# Editing a nanobody against a bacterial DUF4406 domain-containing protein

The target, a bacterial DUF4406 domain-containing protein: MKVYLAGPMTGYVGHNFPAFNYAAKVLRDRGFEVINPAELVEDPTKPWEYYMRRDIPLLCECEAIALLPGWTESRGADLEDSIANALGMPEIIVSDYVAPIDQHNIHGKKEPING

The starting nanobody, numbered sequentially along its chain: QVQLVESGGGLVQAEGSLRLSCLVSGDLFDIALLGWYRQAPGKQREFVARINKIGTTIYADSVRGRFTISKDNSKKTLYLQMGSLQPEDTAVYYCRLRFLDPYWGQGTQVTVSS

The predicted pose of the binder on its target:
Amino acid sequence: MKVYLAGPMTGYVGHNFPAFNYAAKVLRDRGFEVINPAELVEDPTKPWEYYMRRDIPLLCECEAIALLPGWTESRGADLEDSIANALGMPEIIVSDYVAPIDQHNIHGKKEPING
Amino acid sequence: QVQLVESGGGLVQAEGSLRLSCLVSGDLFDIALLGWYRQAPGKQREFVARINKIGTTIYADSVRGRFTISKDNSKKTLYLQMGSLQPEDTAVYYCRLRFLDPYWGQGTQVTVSS
Repeated sequence: MKVYLAGPMTGYVGHNFPAFNYAAKVLRDRGFEVINPAELVEDPTKPWEYYMRRDIPLLCECEAIALLPGWTESRGADLEDSIANALGMPEIIVSDYVAPIDQHNIHGKKEPING
Repeated sequence: QVQLVESGGGLVQAEGSLRLSCLVSGDLFDIALLGWYRQAPGKQREFVARINKIGTTIYADSVRGRFTISKDNSKKTLYLQMGSLQPEDTAVYYCRLRFLDPYWGQGTQVTVSS
């Protein structure tokens, strides 16, 4: 099953790449073919629209969307989930594939909000 | 145009039950993500539950096993059945519809007394 990995990046320490990469490894070890957008970021200075234009076609090639914790608070992941829903794509919850002792690996740290 | 109108809030005693309803106007009900969020005094709005267009549900850990989200496509109505209510569930509950843009209702107050 080819799955697209969605979750928050903006406002997280290290753009949440460690959580994405860990999730991709766990899912790949379970036999999923994973599209991990964290692996595809070549220039973090590009605007949100640049990455969305590249990533939405990749989502559309997948059979399902895989959701990381915090996805409900991410503008990009929230939109991707709505597109997946409109296309009738199944949703899988990444935390369901991670043992309780390992859950910290998929929960990123938010950067402090500058007031 | 999409409008969302919540109802069913009120005052309930701890361990009690309450059912919220959200009537949705417009053409997006059958195909959109539908959900409930809540905001307690002094806190950020938080996710409670969501149902997708094929009926798959996701719950926040804090409500799993106590709350049930459902919908009736013929009535264009989203429901939240809340059981085993505790004072910590006290909040304004918001109905949400997401297609490309999110749409929010005005909210309904739920107050759980001990």

Every structure and every effect on binding described here comes from computation, not from an experiment.

## 1. What does R96L do in CDR3?

Result: The predicted effect is negative, and the starting design remains the current lead.

The binder's R96 forms a salt bridge with D78, on a target helix. Leucine has no charge to offer that acid, and the variant cannot be placed reliably on the target. The charge pair probably helps anchor CDR3.

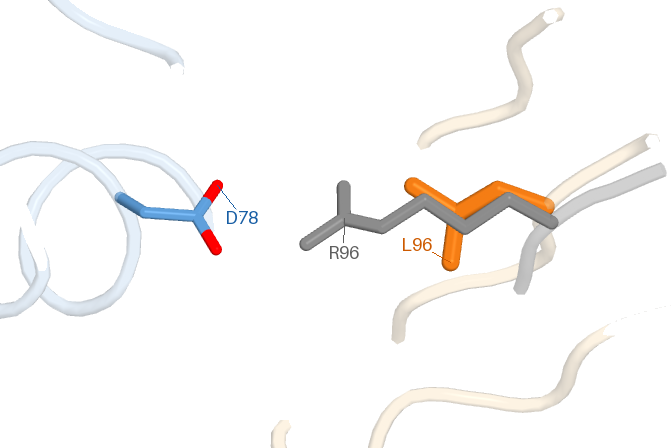
R96L beside the target's D78, with the old side chain in gray, the new one in orange and the target in blue. Only one of the repeated predictions is pictured each time, with dashes for its possible hydrogen bonds; the description keeps to bonds found in a majority of the models.

## 2. How does R50H fare in CDR2?

Result: This variant is expected to be a stronger binder and becomes the current lead.

R50 forms salt bridges with the target's D81 and E91. Histidine gives these up, but hydrogen-bonds to E91 and rests against the target's W71. The binder's I58 also gains contact with E91, while its K53 stops leaning on the target's A86. A compact ring that pairs with both an acid and an aromatic neighbor may suit this spot better than a long, charged chain.

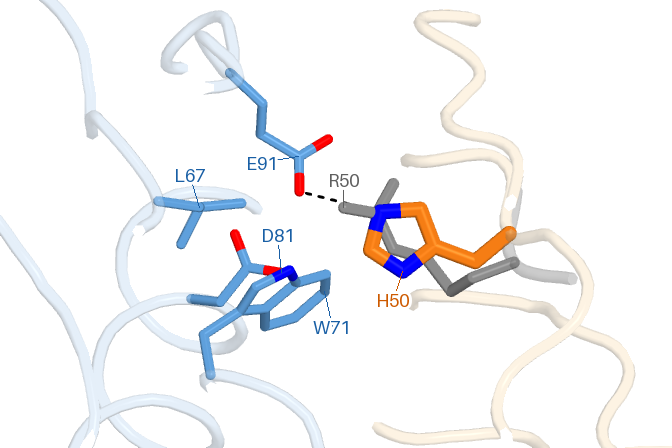
R50H with the target's L67, W71, D81 and E91.

## 3. What happens with L33Q and I58F together?

Result: The predicted effect is strongly negative, so neither edit is kept.

L33, in CDR1, lies against the target's helical D81 and N85, and I58, in CDR2, against its strand residues E91 and I93. The variant has no dependable docked position. Added polarity at 33 or added bulk at 58 could be responsible.

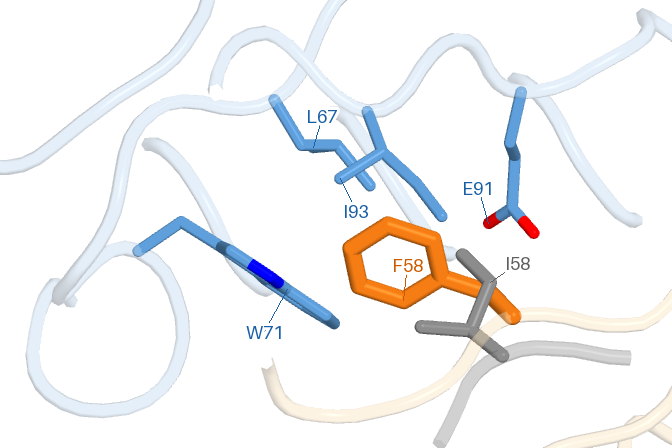
I58F with the target's L67, W71, E91 and I93.

## 4. What about I31V, K53P and I58K?

Result: A much weaker binder is expected, and the current lead stands.

In the lead, I31 in CDR1 and K53 in CDR2 hydrogen-bond through their backbones to the target's N85, and K53 also bonds to the backbone of its A86. No trustworthy complex emerges for the variant. Proline constrains the backbone and lacks an amide hydrogen, while lysine at 58 puts a charge beside the target's nonpolar I93. Neither can be singled out, nor can the milder I31V be cleared.

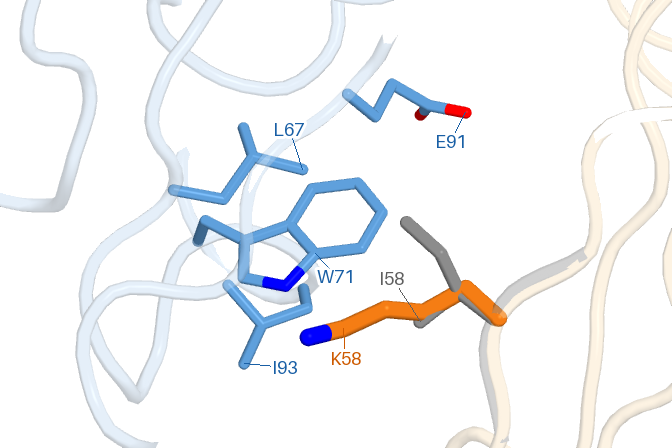
I58K, overlaid on the earlier design's pose, with the target's L67, W71, E91 and I93.

## 5. How do K53E and I58V play out in CDR2?

Result: The pair has a large negative predicted effect and is dropped.

How this variant would sit on the target is uncertain. Glutamate reverses the charge where K53 meets the backbone of the target's A86, and might be repelled by carbonyl oxygens there. Valine shortens the side chain that covers the target's E91 and I93. Either could matter.

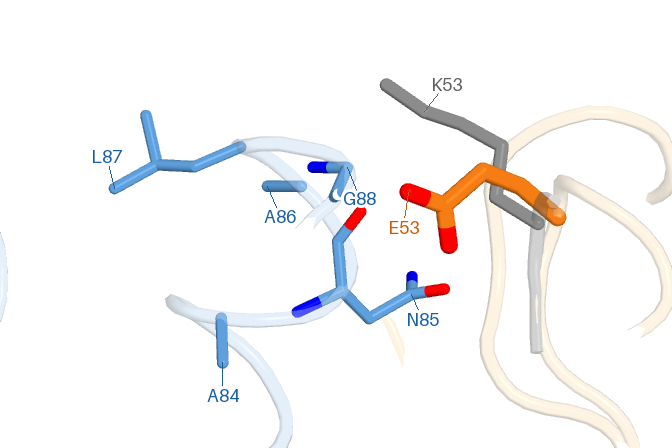
K53E, overlaid on the earlier design's pose, with target residues A84, N85, A86, L87 and G88.

## 6. What does T56H do in CDR2?

Result: The predicted effect is about neutral, and the current lead keeps its threonine.

T56 only grazes the target's E91, and histidine instead brushes the neighboring P90. Trading one marginal contact for another fits the lack of change.

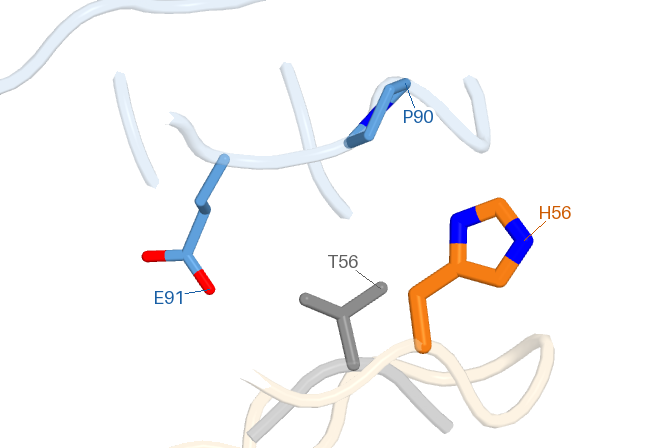
T56H with the target's P90 and E91.

## 7. What comes of K53R with R98E?

Result: This variant is expected to be a far weaker binder and is set aside.

R98, in CDR3, forms a salt bridge with the target's D78 and lies against its S82. Glutamate would face that aspartate with a like charge, a plausible reason why no reliable pose is found. K53R preserves the charge near the target's N85 and A86, but its own effect is unknown.

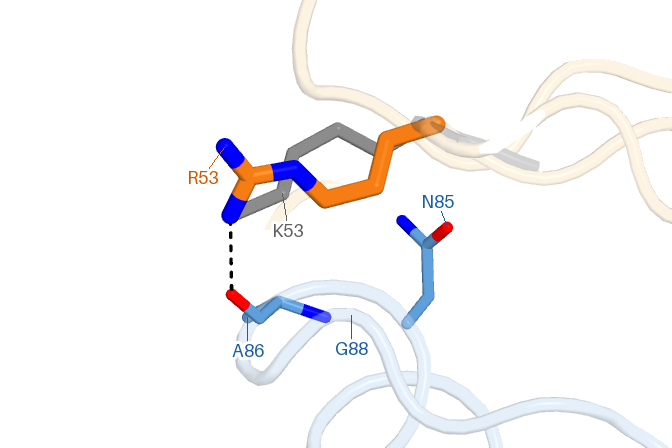
K53R with the target's N85, A86 and G88.

## 8. How does I54Q combine with T56H?

Result: The predicted effect is positive, and both CDR2 edits enter the current lead.

I54 rests on G88 and P90 in a target loop, whereas glutamine makes only light contact with G88. H56 now hydrogen-bonds to the target's E91, which T56 merely skimmed. Since T56H alone was neutral, Q54 seems to contribute, perhaps by letting the histidine settle toward E91. It is not tested by itself.

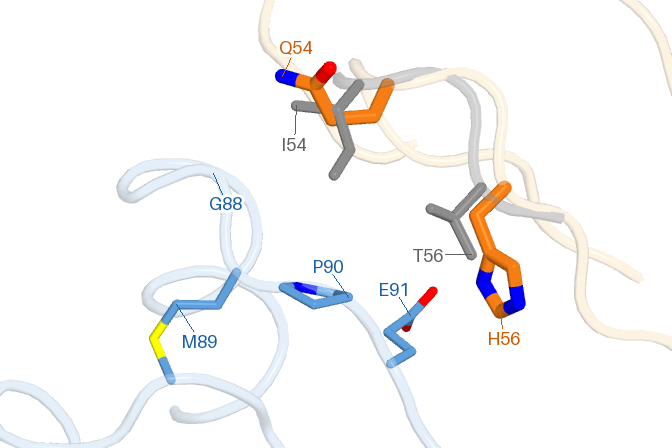
I54Q and T56H with the target's G88, M89, P90 and E91.

## 9. What does L33I change in CDR1?

Result: A stronger binder is expected, and I33 is carried forward.

Leucine contacts the target's D81, S82 and N85. Isoleucine keeps D81 and N85 but lets go of S82, and the binder's R98 gains close contact with the target's D78. Moving the side chain's branch nearer the backbone may let the neighboring loops seat better on the helix.

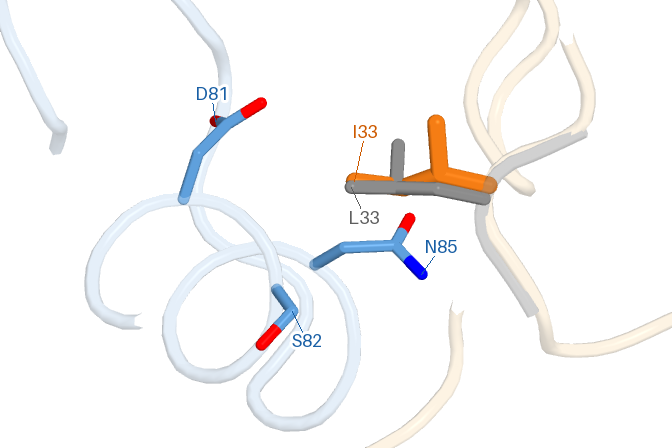
L33I with the target's D81, S82 and N85.

## 10. And I33H at the same position?

Result: Here the predicted effect is sharply negative, so isoleucine stays.

Histidine retains the contacts with the target's D81 and N85 and even adds a hydrogen bond to its E91. The contacts do not explain the loss, though burying a polar ring here may cost more than the bond repays.

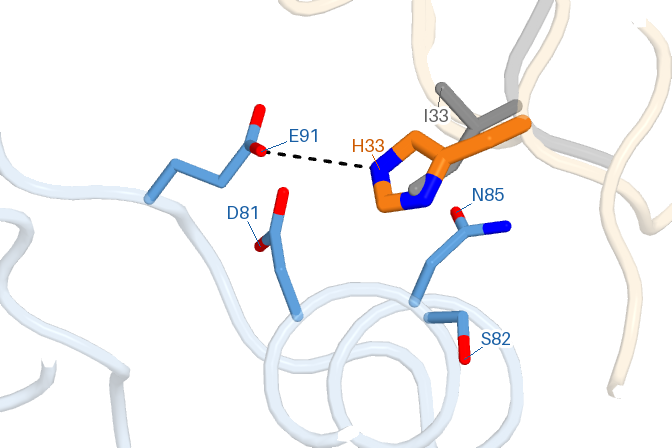
I33H with the target's D81, S82, N85 and E91.

## 11. What do I31K, K53N and L100F do across the three CDRs?

Result: The variant is expected to be a stronger binder and takes over as the current lead.

K31 keeps the backbone hydrogen bond that I31 made to the target's N85. N53 loses lysine's bond to the A86 backbone, but preserves the contacts with N85 and adds a hydrogen bond to its side chain, a natural pairing of amides. L100 only skims the target's L79 and S82, while the larger F100 lies against its nonpolar I83 and A86. The binder's Q54 also shifts a hydrogen bond from the target's G88 backbone to that of M89. The gain belongs to the edits as a set.

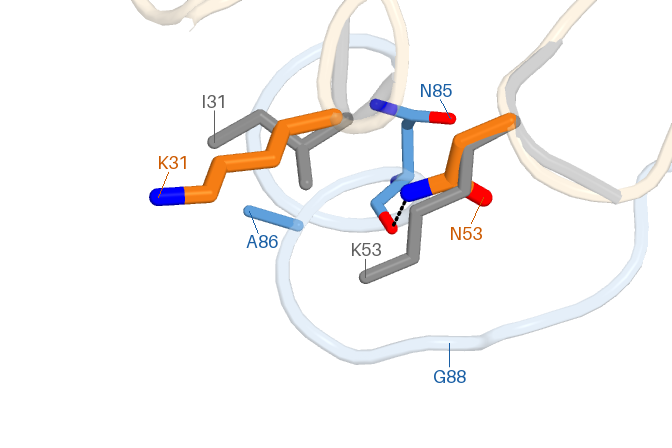
K53N and I31K with the target's N85, A86 and G88.

## 12. How about I33L, N53T and R96Y?

Result: The predicted effect is heavily negative, and none of the edits is retained.

The modelling cannot settle on a bound arrangement. Leucine undoes the earlier gain at 33, threonine removes the amide that pairs with the target's N85, and tyrosine cannot replace R96's salt bridge to the target's D78. Any of these could contribute.

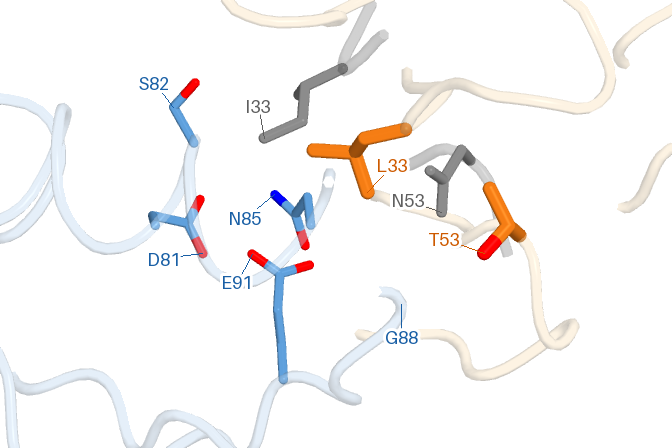
I33L and N53T with the target's D81, S82, N85, G88 and E91.

## 13. What follows from I33T and H56N?

Result: This pair is expected to make a much weaker binder, leaving the current lead in place.

Threonine swaps isoleucine's snug contact with the target's D81 and N85 for a hydrogen bond to N85. Asparagine hardly reaches the target's E91, where H56 hydrogen-bonded and lay across both E91 and I93. Elsewhere, the binder loses the N53 bond to the N85 side chain, the Q54 bond to M89 and the F99 contact with A86. The interface appears to loosen broadly, with neither edit isolated as the cause.

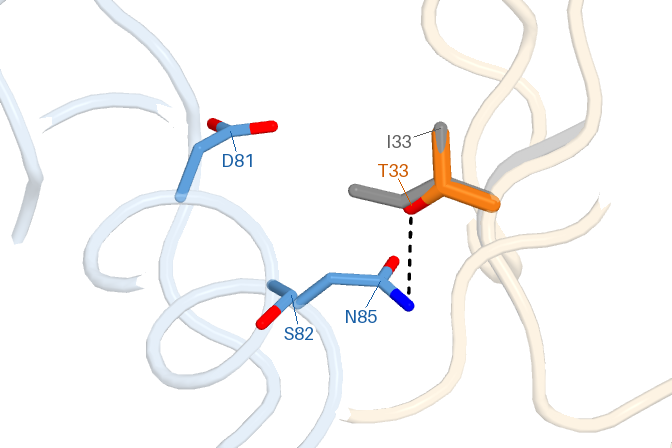
I33T with the target's D81, S82 and N85.

## 14. What does A32T do in CDR1?

Result: Its predicted effect is negative, and alanine is kept.

Both residues sit at the fringe of the target's N85. The differences appear in CDR3, where R98 loses its close fit against the target's D78, and F99 and F100 lose contact with its A86. The larger side chain may be nudging that loop off the helix.

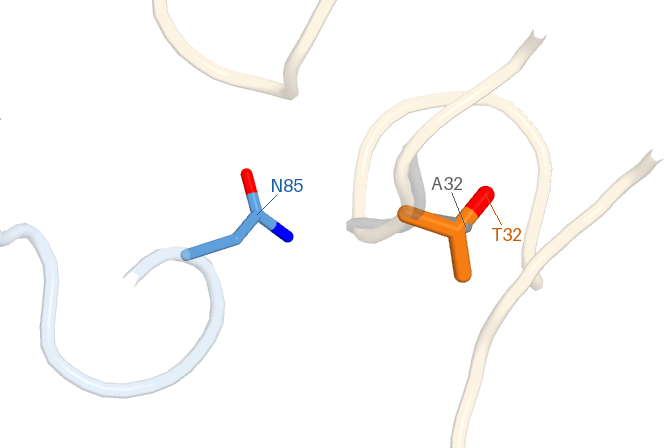
A32T beside the target's N85.

## 15. What happens with I33L, N53T and Q54F?

Result: A far weaker binder is expected, so the current lead is unchanged.

No credible pose is obtained. In the lead, Q54 rests on the target's G88 and hydrogen-bonds to the M89 backbone, a bond that phenylalanine's side chain cannot make. I33L and N53T, which alter the contacts around the target's N85, also appeared in variant 12. That casts suspicion on the pair without proving it responsible.

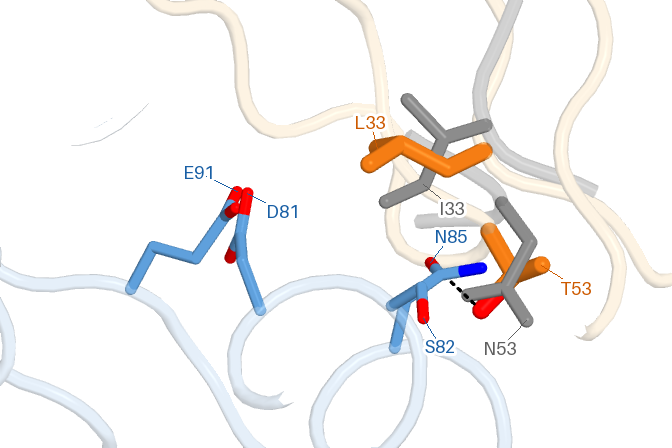
I33L and N53T with the target's D81, S82, N85 and E91.

## 16. What does I33V do in CDR1?

Result: Predicted binding is essentially unchanged, and the current lead keeps I33.

Valine stays against the target's N85 but no longer reaches D81. The binder's I58 also loses contact with the target's W71, and its F99 with A86. That these losses cost so little suggests that a nonpolar side chain branched near the backbone matters more here than its full reach.

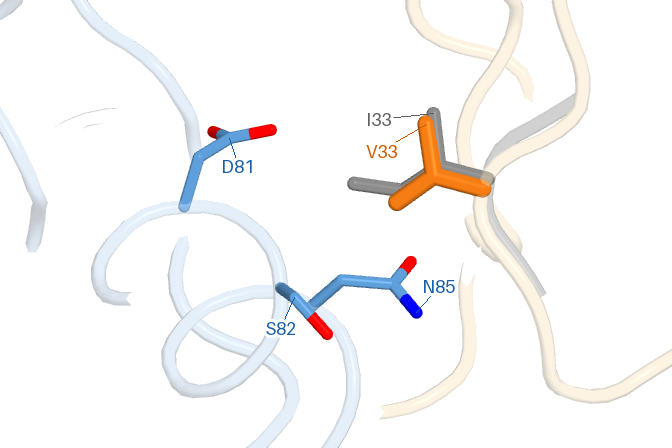
I33V with the target's D81, S82 and N85.

## What this target wants from a binder

The best design overall is variant 11, which carries I31K, L33I, R50H, K53N, I54Q, T56H and L100F. It has a confidently modelled interface and is expected to be a far stronger binder than the starting nanobody.

Its sequence: QVQLVESGGGLVQAEGSLRLSCLVSGDLFDKAILGWYRQAPGKQREFVAHINNQGHTIYADSVRGRFTISKDNSKKTLYLQMGSLQPEDTAVYYCRLRFFDPYWGQGTQVTVSS

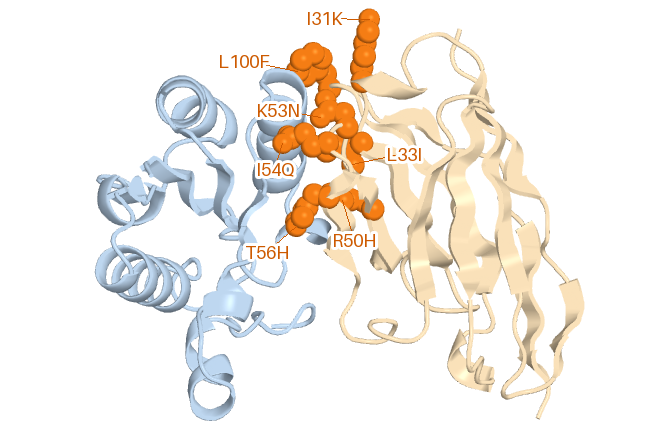
The final complex, with the target in pale blue, the binder in pale orange and the side chains that differ from the start as orange spheres.

Along the target's helix, the predictions favor positive charge facing D78, supplied by the binder's R96 and R98. The target's N85 gathers hydrogen bonds from the binder's K31 backbone and N53, and its I83 and A86 offer a nonpolar seat for F100, with F99 alongside on A86. Position 33, against the target's D81 and N85, does best with isoleucine or valine, next to a small alanine at 32.

Around the target's strand residue E91, the favored design uses hydrogen bonds from H50, N52 and H56 in place of a salt bridge. Nonpolar contact surrounds them, with H50 and I58 on the target's W71, H56 and I58 on its I93, and the framework's F47 on its T72. The binder's Q54 reaches the backbone of the adjoining target loop.

Single edits argue against leucine at 96, histidine at 33 and threonine at 32. An acid at 98, other polar residues at 33, proline, glutamate or threonine at 53, and replacements for I58 also look unfavorable, but only in combinations. An extra hydrogen bond does not by itself improve the prediction if the side chain otherwise suits its site poorly.